# Designing a minibinder against a DUF493 domain protein

A binder for this site faces a mixed surface. The target, a DUF493 domain-containing protein from Gammaproteobacteria, presents aromatic and aliphatic side chains on its strands, bordered by loops with charges and exposed backbone. How should a small helical protein cover the oily part while satisfying the polar groups it takes away from water?

Target sequence: MARKTDASQDTLLEFPCDYPVKVFGGNTPDFTRHVRDLLAPIIGVVADDAVDTRMSKGNRYLAVTIRFEATSKDQVDAVYEALTADTRVVMAL

Starting binder, 65 residues: NEEELVELKKEMLDFLIGSDEFKEIYEAKGKSKKEVKEMVEEHAEEFAEQGKSVKEFVQWIMKNL

Modelled complex:
Amino acid sequence: MARKTDASQDTLLEFPCDYPVKVFGGNTPDFTRHVRDLLAPIIGVVADDAVDTRMSKGNRYLAVTIRFEATSKDQVDAVYEALTADTRVVMAL
Amino acid sequence: NEEELVELKKEMLDFLIGSDEFKEIYEAKGKSKKEVKEMVEEHAEEFAEQGKSVKEFVQWIMKNL
């Protein structure tokens, strides 16, 4: 898997750590809540100030960045597995 | 229609290419921004003609970087 955690400086990743995951999908009113709900069983409920959003230039897409305290590689892998499986998520980085 | 599907794909790819996180990935694979844009331009119309979704196209790009 050539994810950020495997392909960059993340070979020095030590847990626990502050981990930003960026999730791309359609710009609908509920997408951010959808992502938060999807991840809550894995990472818990994060504070609102740990969530940032950006829209694409044409406003069709949203990128949701969620920062959480990652406690293990298994937890990070579970996050990406859940995001990859979800039909509304275009890409998770 | 097909034109709308192409526009949707172009907007997503511009958004993705503009992110630092995606840049780190394609640079780690030895690709330049120009090479990634060329791959997108070469294949976006084909995927639109086949009725493939934006997600399917992005997944294909990630596999072929």

All structures and outcomes here are computed, and none is measured in the lab. Each variant is built on and compared with the template, the best design so far, which changes only when a variant beats it. Edited residues are the binder's; their contact partners are the target's.

## L8W+E11R+L16M

In helix 1, Leu8 lies against Arg60 and Leu16 against Phe24. Glu11 forms a salt bridge with Arg60 and hydrogen bonds to Ser56 and the backbone of Gly58, Asn59 and Arg60. What follows from replacing all three?

Prediction: Binding is greatly reduced, and the variant finds no reliable placement on the target. Arg11 may be repelled by Arg60, but the edits cannot be judged separately.

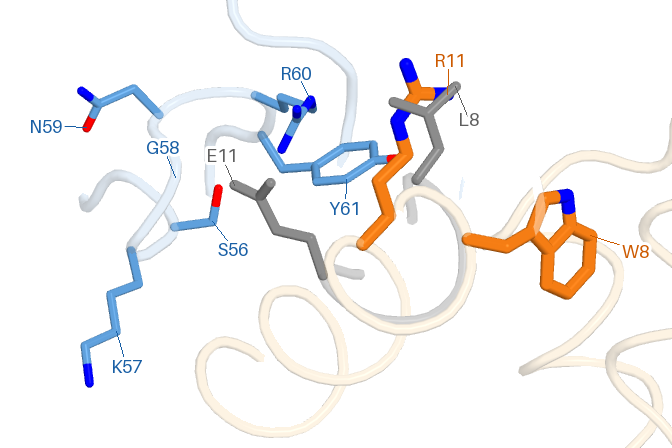
E11R and L8W on the earlier pose near target Ser56 to Tyr61, with old side chains gray, new ones orange and target residues blue. The close-ups each come from a single predicted structure, whose polar contacts are dashed; some don't hold up in repeat predictions, and the text doesn't count them.

## V54I

Val54, in helix 4, only grazes Tyr61 and Val90. What does one more carbon do?

Prediction: The variant comes out ahead and becomes the template. Ile54 rests against both residues, probably filling spare room, although binder Met12 loses contact with Phe24.

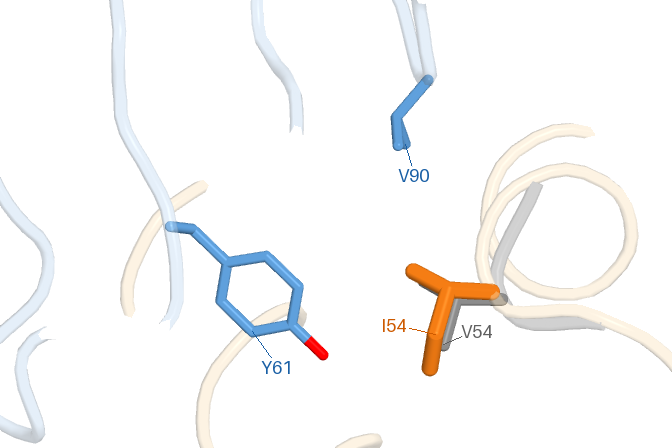
V54I with target Tyr61 and Val90.

## F22I

Binder Phe22, in helix 2, makes marginal contact with Leu93. How does a branched aliphatic side chain compare?

Prediction: It is expected to hurt. Ile22 does pack against Leu93, but binder Ile54 loses Val90. The ring may help support the binder's own fold.

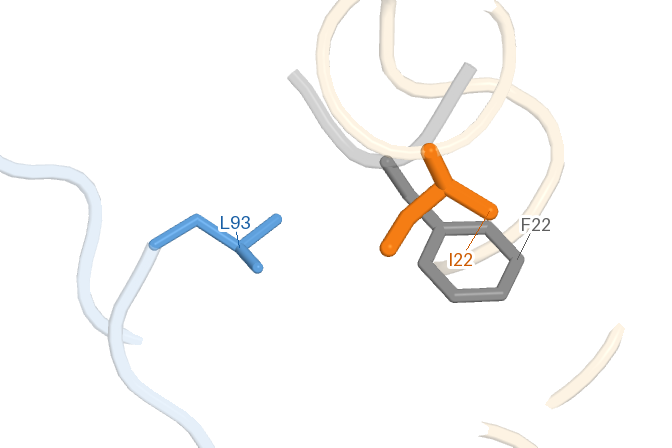
F22I with target Leu93.

## K55R

Lys55, in helix 4, hydrogen bonds to the backbone of Thr84, Asp86 and Val89 and lies along Val89 and Val90. Is another cation equivalent?

Prediction: Binding is reduced. Arg55 keeps the bonds to Thr84 and Val89 but misses Asp86, and binder Ile54 loses its target contacts. Lysine's compact ammonium group probably fits these carbonyls better than a flat guanidinium.

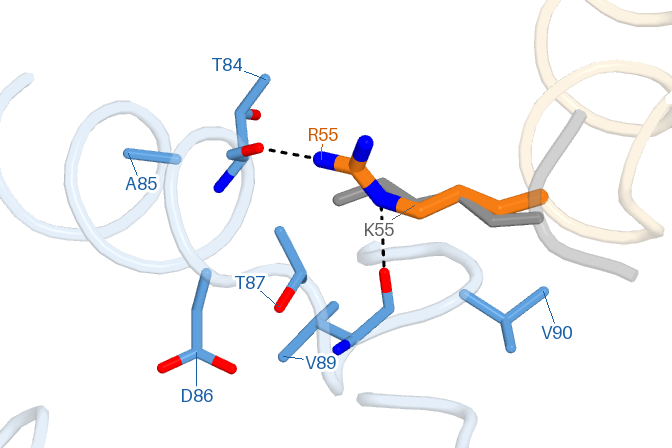
K55R with target Thr84 to Thr87, Val89 and Val90.

## L8V+L16A+E21Q

Leu8 touches Arg60, Leu16 touches Phe24, and Glu21 in helix 2 pairs with Lys22. What happens when the leucines shrink and the charge goes?

Prediction: The variant falls far behind. Val8 touches Arg60 and Tyr61, Ala16 trades Phe24 for Met91, and Gln21 stays beside Lys22 without the salt bridge. Lost oily surface and lost charge pairing could both contribute.

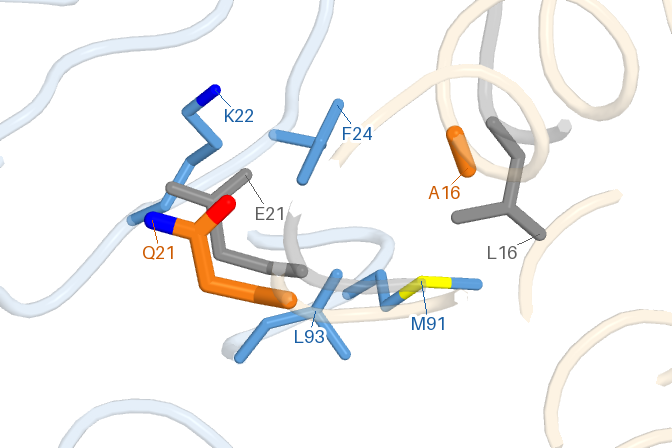
E21Q and L16A with target Lys22, Phe24, Met91 and Leu93.

## L8W

Besides touching Arg60, Leu8 shares a backbone hydrogen bond with Tyr61. How does a large ring fare here on its own?

Prediction: Binding is reduced. Trp8 keeps both interactions and adds packing on Tyr61, while binder Ile54 loses that tyrosine. The indole may be too bulky for this spot.

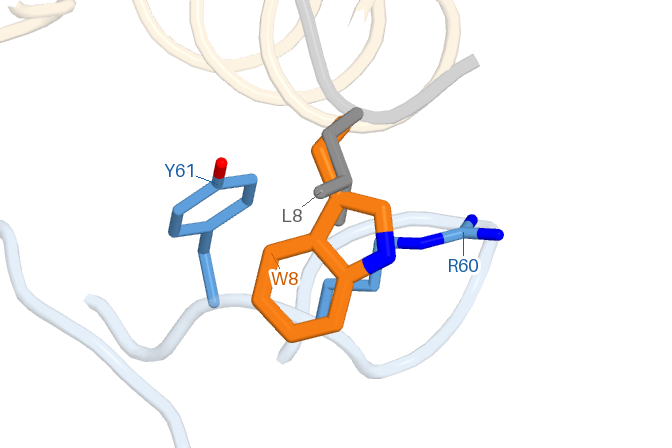
L8W with target Arg60 and Tyr61.

## E11N

Glu11 reaches into the target loop running from Ser56 to Arg60. Can a shorter, neutral side chain take its place?

Prediction: It is expected to hurt badly. Asn11 hydrogen bonds to Arg60, but the original network disappears and the binder shifts. Binder Asp14 now bonds to Ser56 and the Gly58 backbone, while binder Lys10 lands near the like-charged Arg60. Asparagine seems to lack the reach or charge required.

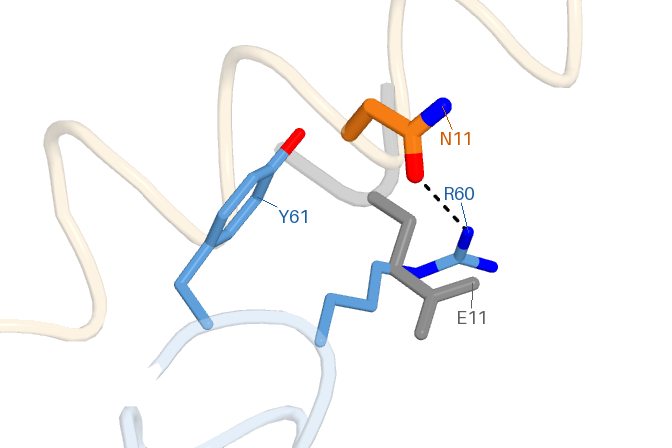
E11N with target Arg60 and Tyr61, the old binder laid onto the new pose.

## E11Q

Glu11 holds that loop through both hydrogen bonds and a salt bridge. What if the length stays and the charge goes?

Prediction: This variant is far behind the template. Gln11 retains only packing on Tyr61, and extra contacts elsewhere do not compensate. The carboxylate itself appears essential, accepting hydrogen bonds on both oxygens while pairing with Arg60.

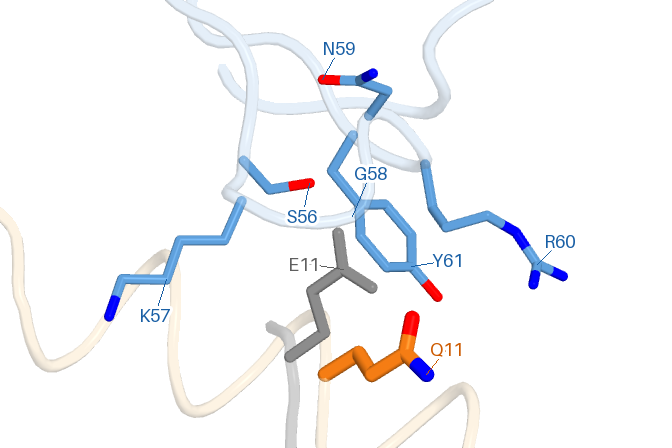
E11Q with target Ser56 to Tyr61.

## K55A

Lys55 supplies hydrogen bonds to the backbone of Thr84, Asp86 and Val89. What does trimming it to a methyl group do?

Prediction: Binding is sharply reduced. Ala55 touches only Met1, those bonds vanish, and binder Val58 loses Val90. Together with the arginine result, this suggests a second anchor suited to lysine.

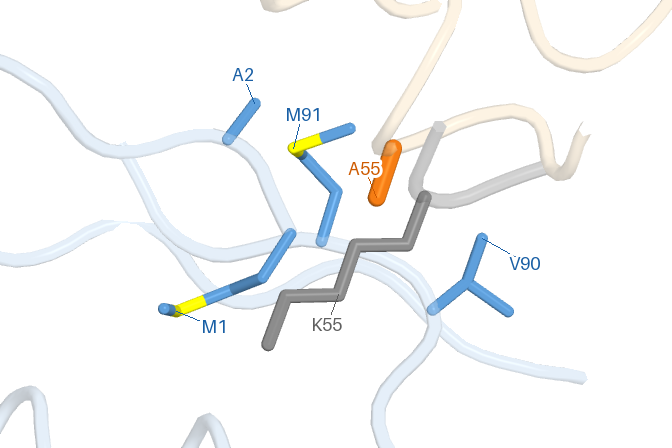
K55A with target Met1, Ala2, Val90 and Met91, the old binder laid onto the new pose.

## L16F

Leu16 sits against the ring of Phe24. How does an aromatic partner compare?

Prediction: The variant comes out far behind. Phe16 touches Phe24, Tyr61, Val90 and Met91, so the contacts alone do not explain the loss. A rigid ring may crowd the centre of the interface.

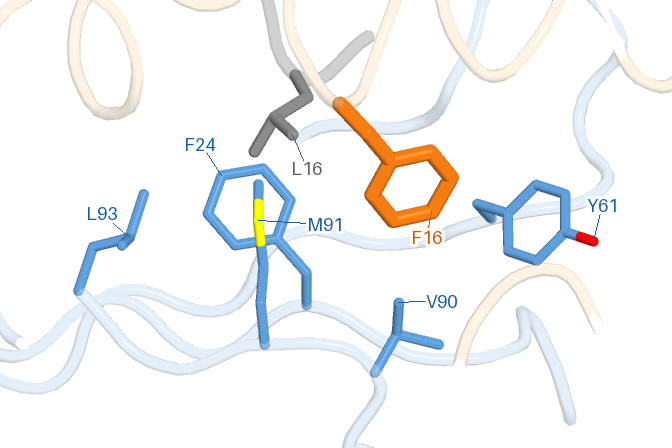
L16F with target Phe24, Tyr61, Val90, Met91 and Leu93.

## L8M

Leu8 leans on Arg60, with its backbone bonded to Tyr61. Does an unbranched side chain make a difference?

Prediction: Binding is essentially unchanged, so the template stays. Met8 makes the same contacts, suggesting that leucine's exact shape matters little.

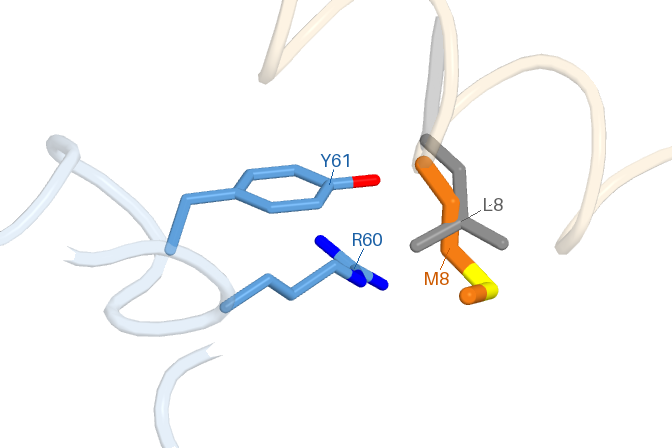
L8M with target Arg60 and Tyr61.

## S19A

Ser19, in the loop after helix 1, just brushes Lys22, Phe24 and Leu93. What does removing its hydroxyl do?

Prediction: It is expected to hurt. Ala19 remains at the fringe of Lys22 and Phe24, and binder Ile54 loses Tyr61. These small changes give no clear explanation, though serine may help shape the binder's loop.

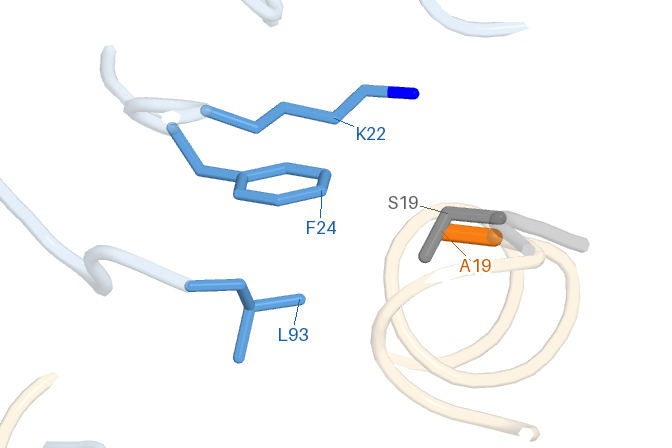
S19A with target Lys22, Phe24 and Leu93.

## L8Q

Leu8 presents a hydrocarbon side chain to the charged Arg60. What happens with a polar amide?

Prediction: Binding is improved, and this variant becomes the template. Gln8 keeps leucine's contacts. Elsewhere in the binder, Glu4 gains a salt bridge with Arg60, Met12 regains Phe24 and Leu16 reaches Met91. A slim polar residue may suit this charged edge better than an oily one.

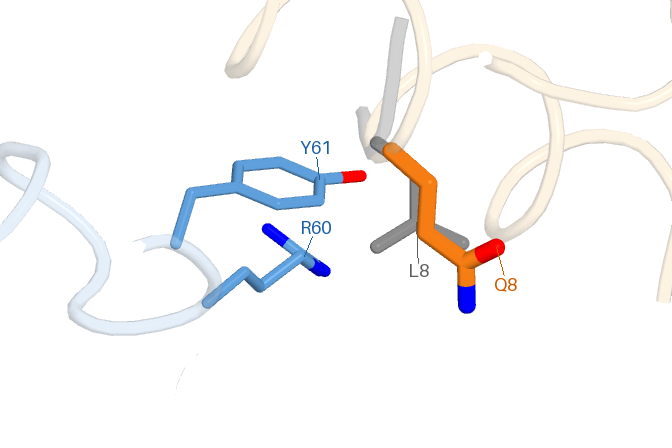
L8Q with target Arg60 and Tyr61.

## S19Y

Ser19 lies at the limit of contact with Lys22, Phe24 and Leu93. What does a much larger side chain do?

Prediction: The variant finishes about level and is not kept. Tyr19 packs against Lys22 and Phe24, but binder Met12 loses Phe24 and binder Phe22 loses Leu93. The gains and losses may cancel.

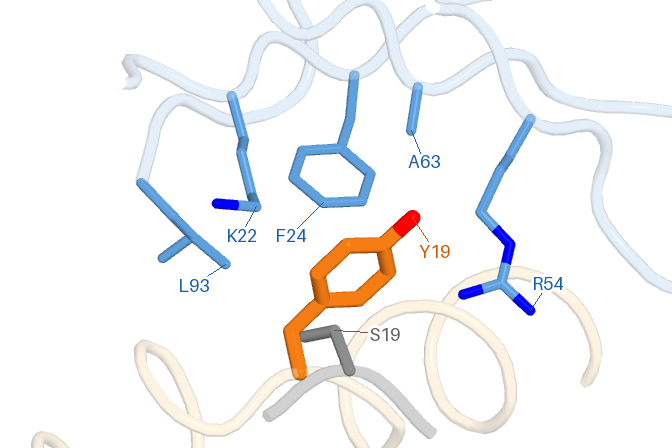
S19Y with target Lys22, Phe24, Arg54, Ala63 and Leu93.

## Q8W+L16I+M62V

Gln8 touches Arg60, Leu16 touches Phe24 and Met91, and Met62 in helix 4 touches Arg3 and Met91. How do a ring and two beta-branched residues fare?

Prediction: Binding is greatly reduced. Trp8 adds packing on Tyr61 and Ile16 keeps leucine's partners, but Val62 has no consistent contact. The binder's Glu4 salt bridge and its Val58 contact with Val90 also go. Tryptophan is a suspect from its earlier result, though no edit is isolated here.

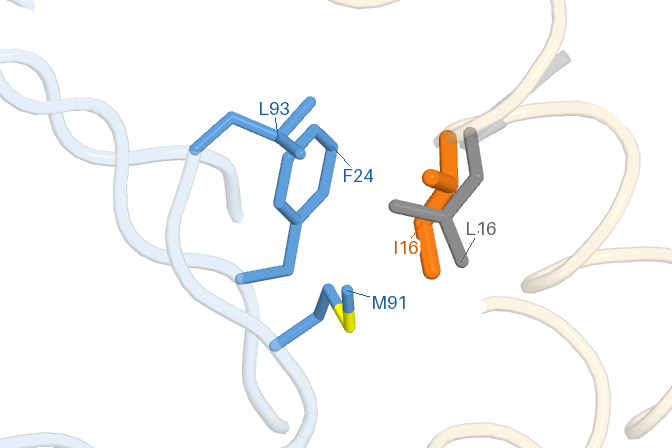
L16I with target Phe24, Met91 and Leu93.

## E7D+Q8W+L16I

Glu7, in helix 1, skims Arg60, which Gln8 also touches; Leu16 meets Phe24 and Met91. What happens when the same edits at 8 and 16 accompany a shorter acid?

Prediction: The variant is far behind the template. Asp7 stays marginal, and the binder again loses the Glu4 salt bridge and the Val58 contact with Val90. The shared Q8W+L16I pair is the likeliest cause, though its halves cannot be separated.

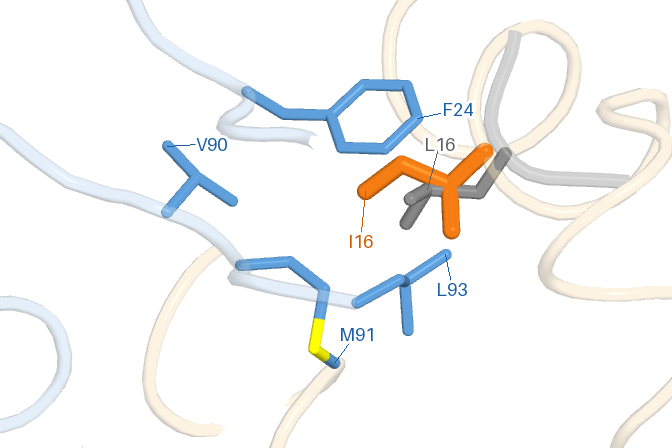
L16I with target Phe24, Val90, Met91 and Leu93.

## K9M+S19Y+W60F

Lys9 in helix 1 grazes Tyr61, and Ser19 grazes Lys22, Phe24 and Leu93. Binder Trp60, in helix 4, has no lasting target contact. What comes of changing these peripheral positions together?

Prediction: The variant comes out ahead and becomes the template. Tyr19 lies against Lys22, Phe24 and Arg54, while Met9 and Phe60 engage the target no more than their predecessors. Binder Ile25 gains Ala2, but the Glu4 salt bridge and the Ile54 contact with Val90 are lost. Since S19Y alone is neutral, the other edits probably contribute, perhaps through the binder's internal packing.

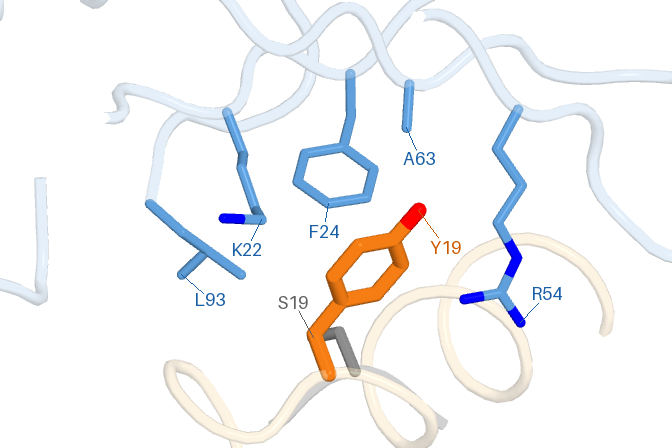
S19Y with target Lys22, Phe24, Arg54, Ala63 and Leu93.

## M12I

Met12, in helix 1, nestles among Phe24, Tyr61 and Val90. How does a shorter, branched side chain compare?

Prediction: Binding is about the same, and the template stands. Ile12 keeps Tyr61 and Val90 but loses Phe24. Binder Ile54 regains Tyr61 and Val90 and the Glu4 salt bridge returns, possibly offsetting that loss.

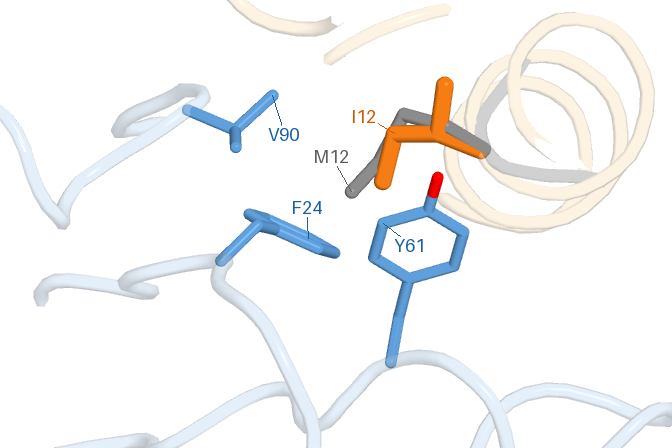
M12I with target Phe24, Tyr61 and Val90.

## What this target wants

The best design carries L8Q+K9M+S19Y+V54I+W60F. It has a confidently modelled interface, and its predicted binding is far better than the start's.

Final binder: NEEELVEQMKEMLDFLIGYDEFKEIYEAKGKSKKEVKEMVEEHAEEFAEQGKSIKEFVQFIMKNL

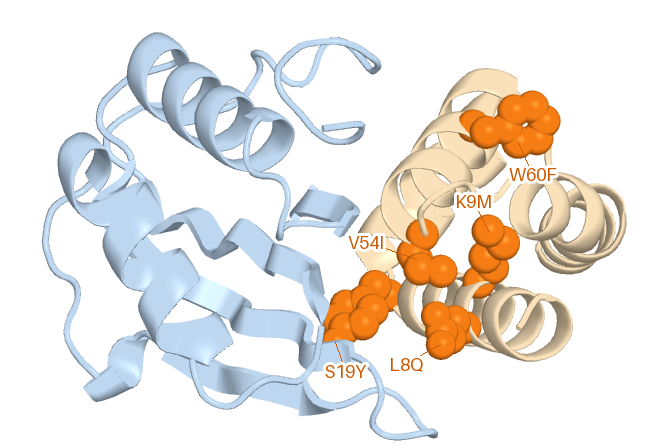
The final complex, with the target pale blue, the binder pale orange and side chains that differ from the start as orange spheres.

The predictions favor two polar anchors on the binder. Glu11 offers a carboxylate to the target's Ser56 to Arg60 loop, and Lys55 offers an ammonium group to the backbone of Thr84, Asp86 and Val89. Even glutamine at 11 or arginine at 55 falls behind.

Between the anchors, they favor a fitted hydrophobic face. Binder Met12, Phe15, Leu16, Val58 and Met62 cover target Phe24, Tyr61, Val90 and Met91, although Phe15 and Val58 are never varied. Position 12 tolerates isoleucine, and leucine is the safest choice at 16. Isoleucine beats valine at 54, though its direct contacts do not persist in the final model.

At the edges, the predictions favor glutamine at binder position 8 and phenylalanine over isoleucine at 22. Glu21 keeps its salt bridge with target Lys22, but is never tested alone. Tyr19 comes out ahead only alongside Met9 and Phe60. The edits to avoid are those that disturb either anchor, put alanine at 19, or add a bulky ring at 8 or 16, where touching more of the target goes with weaker predicted binding.